# A minibinder against a bacterial DUF416 family protein

The target was a bacterial protein of the DUF416 family, possibly a single domain of it.

Target sequence: MFGDKFYKRLAELQPWQQTVYTLALAERMYPNYALFSQASGFGDAKAFRHALDQMWNYLTVKGSRVNLGAILEAFEVYIPEPGKFESYGAYPALDACVALGCAYNSVICRVGEEANDASHASVGTVAGFIEMLEERDLTDEELYEHEYMEAELEFQVELLKRVAHERDSDRILAIRTFAAQDGVSNIGISLEE

Starting design, a 63-residue minibinder: MRYSSRSLREFAERFRALRAELLAAGLDFSRLDVALAVFVLGPEDLTVDAAASVRRRFRLRRR

A model of the two together, with the target as the first chain:
Amino acid sequence: MFGDKFYKRLAELQPWQQTVYTLALAERMYPNYALFSQASGFGDAKAFRHALDQMWNYLTVKGSRVNLGAILEAFEVYIPEPGKFESYGAYPALDACVALGCAYNSVICRVGEEANDASHASVGTVAGFIEMLEERDLTDEELYEHEYMEAELEFQVELLKRVAHERDSDRILAIRTFAAQDGVSNIGISLEE
Amino acid sequence: MRYSSRSLREFAERFRALRAELLAAGLDFSRLDVALAVFVLGPEDLTVDAAASVRRRFRLRRR
């Protein structure tokens, strides 16, 4: 997967850039959570969507008053514990929630590892999906060479390029559109009509 | 964030078993179609008919 150089570059982003990067990953993984929620009857895909939209609004609307702490706290009841579910989907759904939480915490707590943690969550979802498809555990080298991992790493490299600019609301909204990938997640989940 | 090996092995086993049943039934499911069924369905619901229904309702896309 990515090496130390890439993660050093993420850590050098300004705080708002790390927030955009992290939120974009949560946006990309939203269909995983939404499908899991629909299939299991657990959680609330609308609450996840709302949490994403409120953070995009926070980043792009001057003078917006958004209580991010209250939104994150209210969402916590909708985070799955995968061991309590029988289907595979609970694991990608948890990772989506991790990315969403990282986006919120990058503003609330600002520990400085939130973009790094969200990046690992997204890569982890893709890695687990590949191992299911290949019906075995794979080495890091085998995972790195897989077409699904290649697509994930290319997405994150392009995302990094897009966030590494001056702060501009139109640019951030364009990143939101890019992150959505026409509604197709990091493992190919789509909630089409 | 890598999942535990025990959890992945269980899902890989379900993937393999369903794929074998679909081949035996003469149904042409891609590996992604099988993965989608395993994503959505628990082990008690993981049947050929349920997998076909899942494929009709949802689609995986590649980049």

The site combined target helices carrying L35, F36, Y88, Y91, F129, M132 and L133 with loops around E135 and V184 to E193. The binder covered it with two helices and the loops around them. All structures and binding effects described here were computed, and none was measured. Each mutant was made from the current lead, initially the starting design, and compared with it. Mutations always refer to the binder.

## R2D/L41S

R2, in the binder's N-terminal loop, formed salt bridges with target E131 and D140, while L41, just past helix 2, grazed target S87. Predicted affinity was essentially unchanged, and the starting design stayed the lead. D2 lost the salt bridges and S41 remained peripheral. Tolerance of a charge reversal suggested that those ion pairs contributed little, although the mutations were not separated.

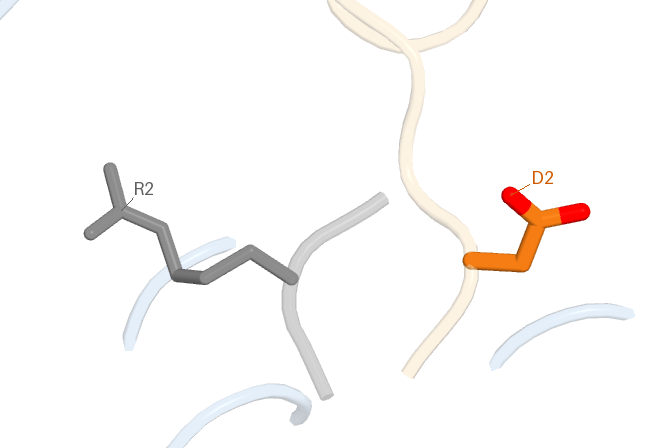
R2D with the old binder laid onto the new pose, in the close-up colours of gray for the old side chain, orange for the new and blue for target residues, none of which is near enough to appear here. The close-ups each come from a single predicted structure, whose polar contacts are dashed; some don't hold up in repeat predictions, and the text doesn't count them.

## G42S/R61T

Binder G42 lay in a loop, brushing target E86 and S87. In the C-terminal tail, R61 rested on target V184 and S190, paired its charge with E192 and made a backbone hydrogen bond to G188. The predicted effect was neutral, so neither mutation was kept. S42 stayed marginal, and T61 retained V184 and the backbone bond. The E192 salt bridge seemed dispensable, though a new one from binder R62 to target E147 may have compensated.

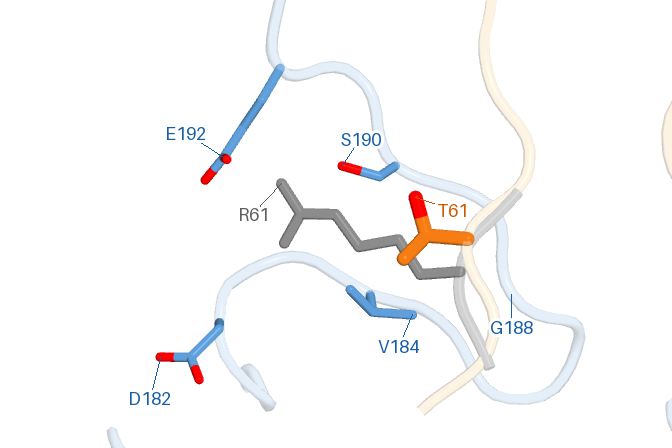
R61T beside target V184, G188, S190 and E192.

## V40F

V40, at the end of helix 2, packed against target L35 and A39. Phenylalanine here was predicted to impair binding and was dropped. Its ring reached target F36, G89, I187 and I189, a surface that binder F39 had occupied. The pose shifted, and binder Y3 and S7 lost hydrogen bonds to target Y91 and D95. The larger side chain probably could not fit without displacing the binder.

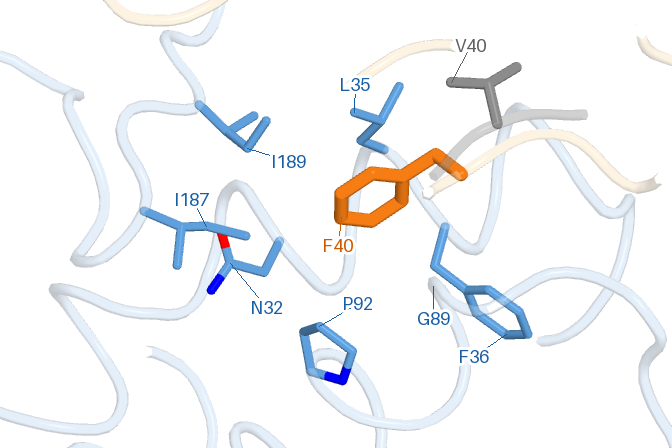
V40F among target L35, F36, G89, I187 and I189.

## R61H

This mutation replaced only R61, the tail residue touching target V184, G188, S190 and E192. The mutant was predicted to bind more tightly and became the current lead. H61 kept the packing and backbone bond without the salt bridge, and binder R63 settled onto target A151. A compact ring may have seated the tail better.

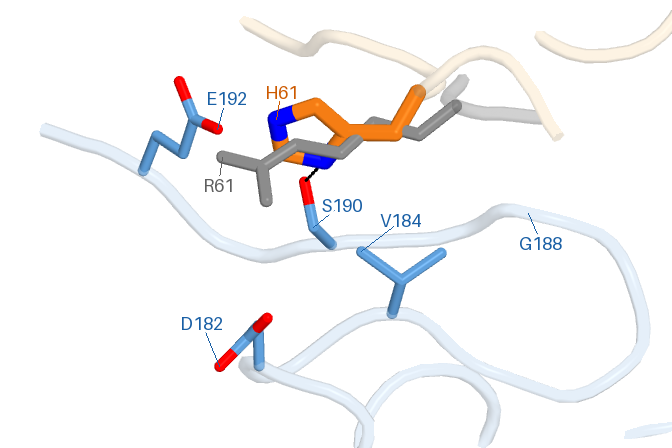
R61H next to target V184, G188, S190 and E192.

## F11N

From helix 1, F11 contacted target S87, Y88, Y91 and M132. With asparagine, predicted affinity fell, and the lead kept F11. N11 reached only Y88, and binder L8 came away from target G128. A short polar amide was presumably a poor substitute for a ring among aromatic and methionine side chains.

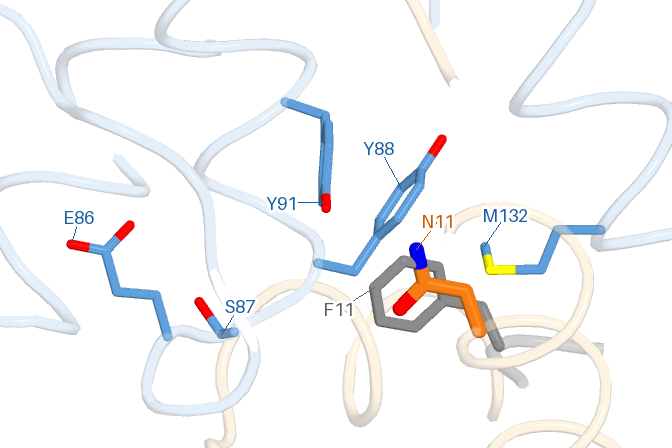
F11N facing target S87, Y88, Y91 and M132.

## Y3F/F15Y

Y3, in the N-terminal loop, lay against target Y88, Y91 and G128 and hydrogen-bonded to D95. F15, on helix 1, covered target M132, L133 and E135. The predicted effect was negative, and the pair was set aside. Both rings kept their packing, but F3 had no hydroxyl for D95. Either that loss or a poorly accommodated hydroxyl on Y15 could have been responsible.

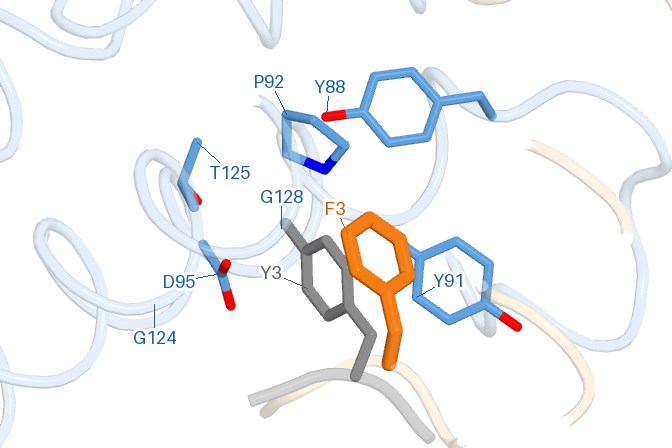
Y3F near target Y88, Y91, D95 and G128.

## R14H/L41D

R14, on helix 1, donated a hydrogen bond to the backbone of target E86, while binder L41 only skimmed target S87. This mutant was predicted to bind more weakly and was not retained. H14 made no stable contact, perhaps for lack of reach. D41 also put a negative charge near the acidic E86, so either mutation might have hurt.

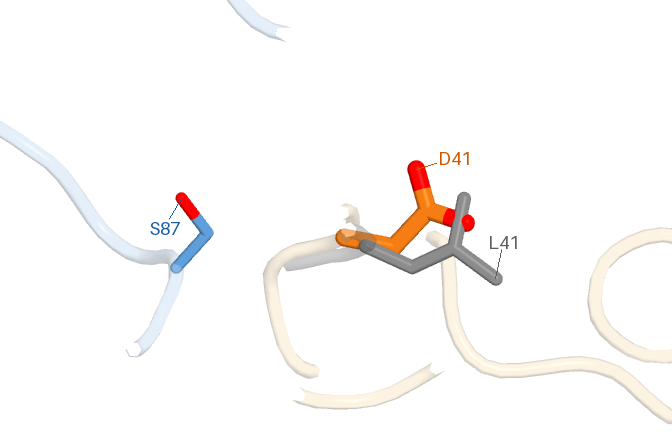
L41D alongside target S87.

## F39M/L60P

F39, on helix 2, filled a pocket lined by target N32, L35, F36, Y88, G89, P92, I187 and I189. In the tail, L60 lay on target G188 and I189. Predicted affinity fell, leaving the lead unchanged. M39 kept its backbone hydrogen bonds but lost N32, L35, F36 and P92, while P60 touched only target E192. Both positions gave up hydrophobic packing, a likely cost that could not be divided between them.

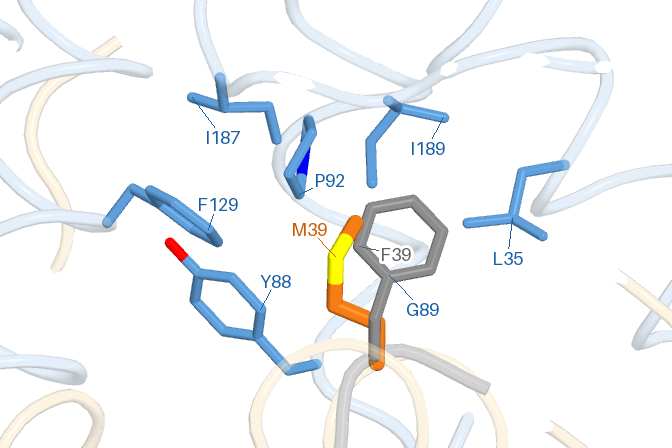
F39M with target L35, Y88, G89, P92, I187 and I189.

## L8Q

L8, on helix 1, leaned on target G128 and E131. Glutamine was predicted to improve binding, and this mutant took over as the current lead. Q8 preserved both contacts and added a hydrogen bond to the G128 backbone. Glycine leaves its main chain accessible, which probably suited an amide better than a purely hydrophobic side chain.

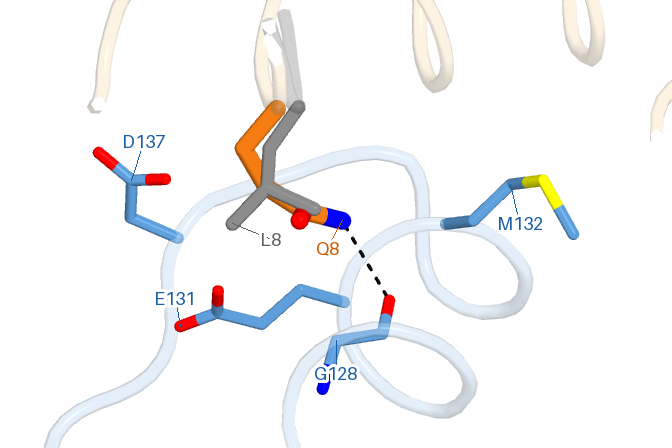
L8Q against target G128 and E131.

## Y3L/R16Y

In this lead, binder Y3 packed only on target Y91, and R16 of helix 1 lay along target E135. The pair was predicted to impair binding and went no further. L3 touched target Y88 and Y91, and Y16 still met E135, but binder R31 lost its salt bridge to that glutamate. Weaker charge pairing around E135 was a plausible cause, though Y3L may have contributed.

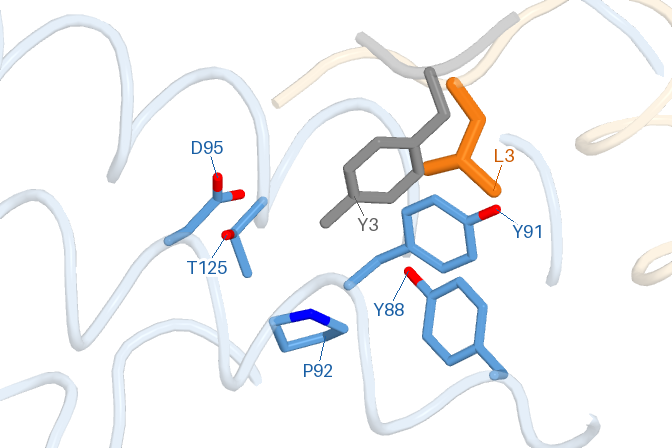
Y3L close to target Y88, Y91, P92 and D95.

## F15P/F39Y

Binder F15 covered target M132, L133 and E135, and binder F39 occupied the pocket between target F36 and I187. The mutant was predicted to bind more weakly, so both phenylalanines stayed. P15 retained only E135, and proline would be expected to strain helix 1. Y39 hydrogen-bonded to the backbone of target N32 but lost F36 and I187. The new bond apparently did not offset the combined losses.

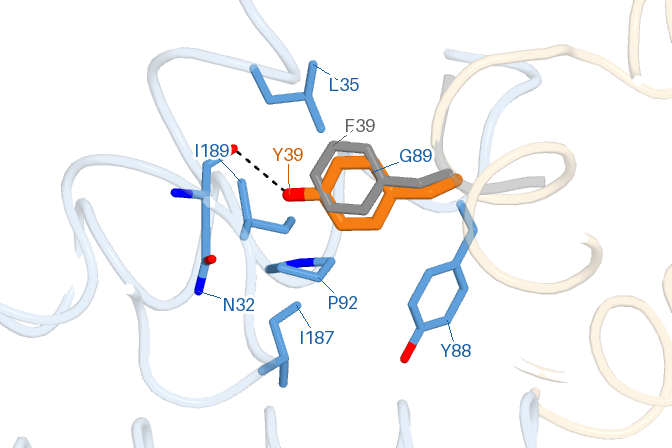
F39Y amid target N32, L35, Y88, P92, I187 and I189.

## H61R

Binder H61, touching target V184 and bonded to the G188 backbone, was returned to arginine. Predicted binding held about level, and histidine stayed. R61 kept only the backbone bond, and binder R63 left target A151. Histidine's earlier advantage therefore looked modest or dependent on the surrounding sequence. The G188 bond had persisted with arginine, threonine and histidine alike.

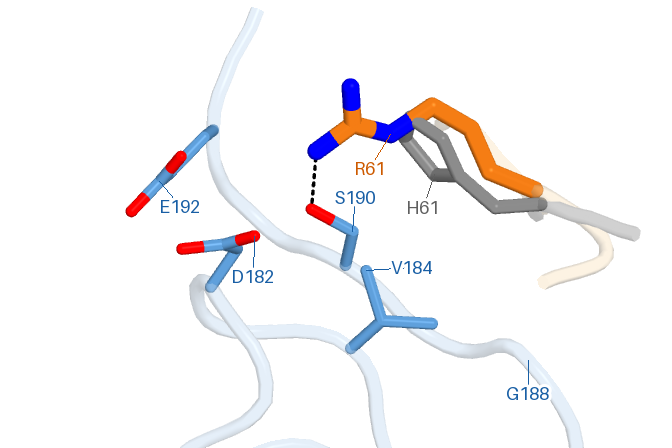
H61R near target V184, G188, S190 and E192.

## F39T

Here binder F39 was changed alone, in its pocket of target L35, F36, Y88, P92, I187 and I189. The predicted effect was negative, and the lead kept F39. T39 maintained backbone hydrogen bonds to target S87 and G89 but packed only on Y88. With no second mutation involved, this pointed to pocket filling by the ring as a real contribution.

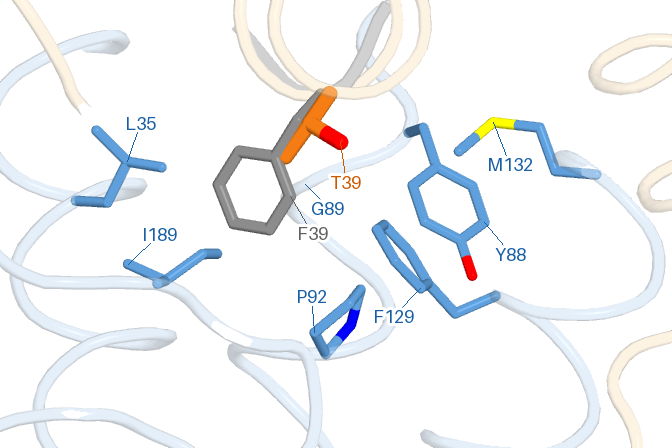
F39T with target L35, Y88, G89, P92 and I189.

## R59L/L60I

In the tail, R59 made a backbone hydrogen bond with target S190, and L60 rested on target G188 and I189. Predicted affinity rose, and both mutations entered the current lead. L59 kept its backbone bond and added packing on S190, while I60 extended its contacts to target F129. Closer nonpolar packing was the likely reason, though neither mutation could be credited alone.

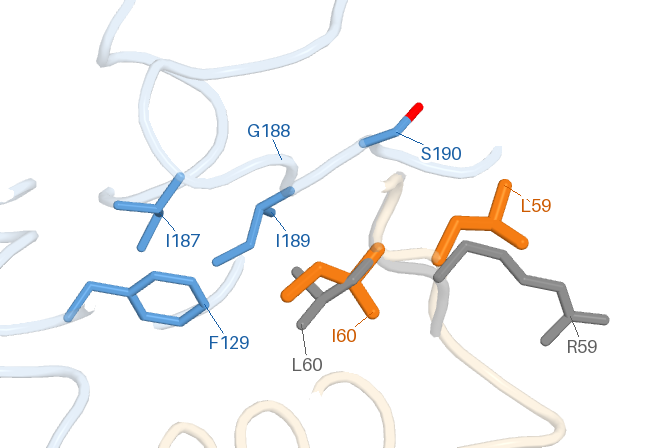
R59L and L60I along target F129, G188, I189 and S190.

## R16H

Binder R16, lying against target E135, was now replaced by itself. Histidine was predicted to impair binding and was discarded. H16 touched target E134 and E135 and bonded to the E134 backbone, yet binder A12 lost contact with E135 and binder R31 lost its salt bridge. That bridge had also vanished in the mutant carrying R16Y, suggesting that a long, cationic side chain here suited the arrangement around E135 better than a ring.

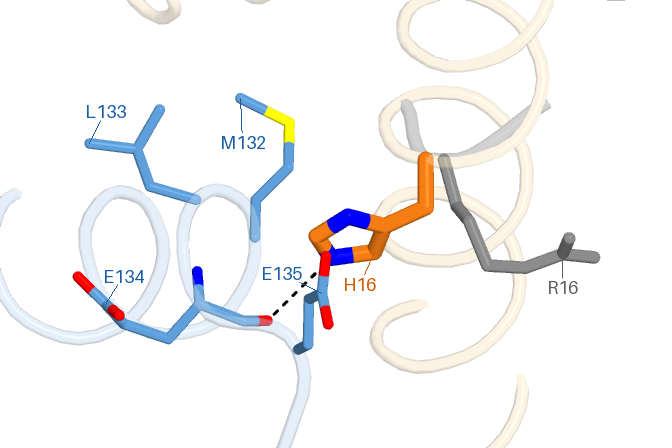
R16H beside target E134 and E135.

## P43A

P43, in the loop after helix 2, packed on target E86. Alanine made no appreciable difference to predicted affinity and was not carried forward. A43 only grazed E86, while binder Y3 regained its bond to target D95 and binder F11 met target S87. The proline contact seemed minor or easily offset.

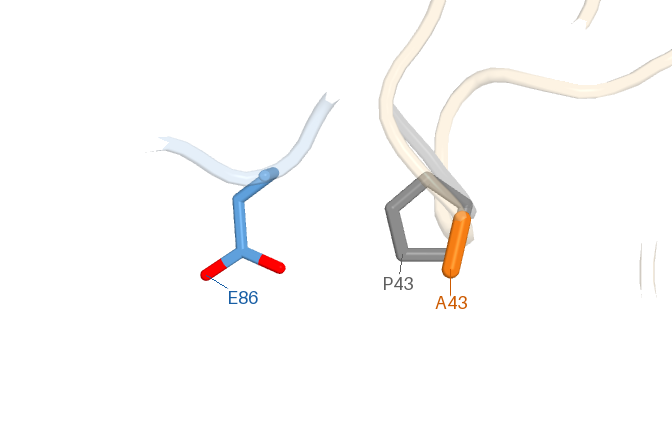
P43A next to target E86.

## A35S

Binder A35, on helix 2, sat against target F129. With serine, predicted affinity fell sharply, and alanine was retained. S35 still touched F129, and binder L59 lost its packing on target S190, changes too small to explain the drop. Burying a hydroxyl without a partner on this hydrophobic surface may have been costly, as may serine's lower helix propensity.

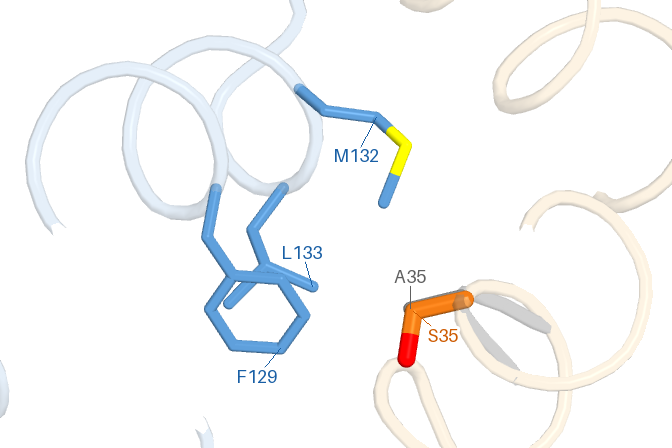
A35S facing target F129, M132 and L133.

## F15H/R63F

Binder F15 lay over target M132, L133 and E135. The C-terminal R63 touched target Y148, V184 and G188 and hydrogen-bonded to Q181, but sat near the like charge of target R28. The pair was predicted to improve binding and became the current lead. H15 kept the packing and added a hydrogen bond to E135. F63 gave up the Q181 bond, removed the like-charge pairing and also reached target A151 and N186. Either mutation, or both, could have supplied the gain.

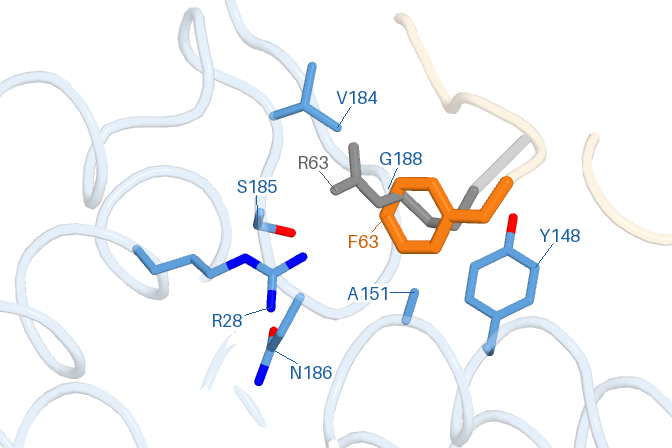
R63F among target R28, Y148, A151, V184, N186 and G188.

## The resulting design

The best design overall was this last lead, L8Q/F15H/R59L/L60I/R61H/R63F. It was predicted to bind far more tightly than the starting design, with a confidently modelled interface.

Final sequence: MRYSSRSQREFAERHRALRAELLAAGLDFSRLDVALAVFVLGPEDLTVDAAASVRRRFLIHRF

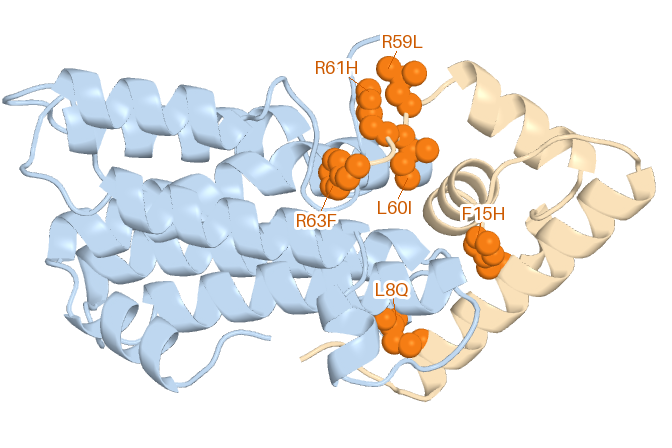
The final complex, with the target pale blue, the binder pale orange and side chains that differ from the start as orange spheres.

## What this target wants from a binder

The predictions favored a hydrophobic centre, with phenylalanine at binder position 39 filling the pocket around target F36 and I187, and another at 11 against target Y88, Y91 and M132. Nearby positions did best small and nonpolar, with alanine at 35 on target F129 and valine at 40.

Along helix 1, they favored glutamine at 8 for the target G128 backbone and arginine at 16 beside target E135, which binder R19 and R31 also engaged. Histidine at 15 and arginine at 14 fitted, though neither was tested alone. In the tail, the preferred designs kept backbone bonds to target G188 and S190, with leucine at 59, isoleucine at 60 and phenylalanine at 63, all introduced in paired mutants. Positions 2, 42, 43 and 61 appeared more forgiving.

The predictions argued most strongly against a hydroxyl at 35. They also disfavored small polar residues at 11 or 39, a bulky ring at 40, a ring at 16 and, less certainly, proline at 15 or 60.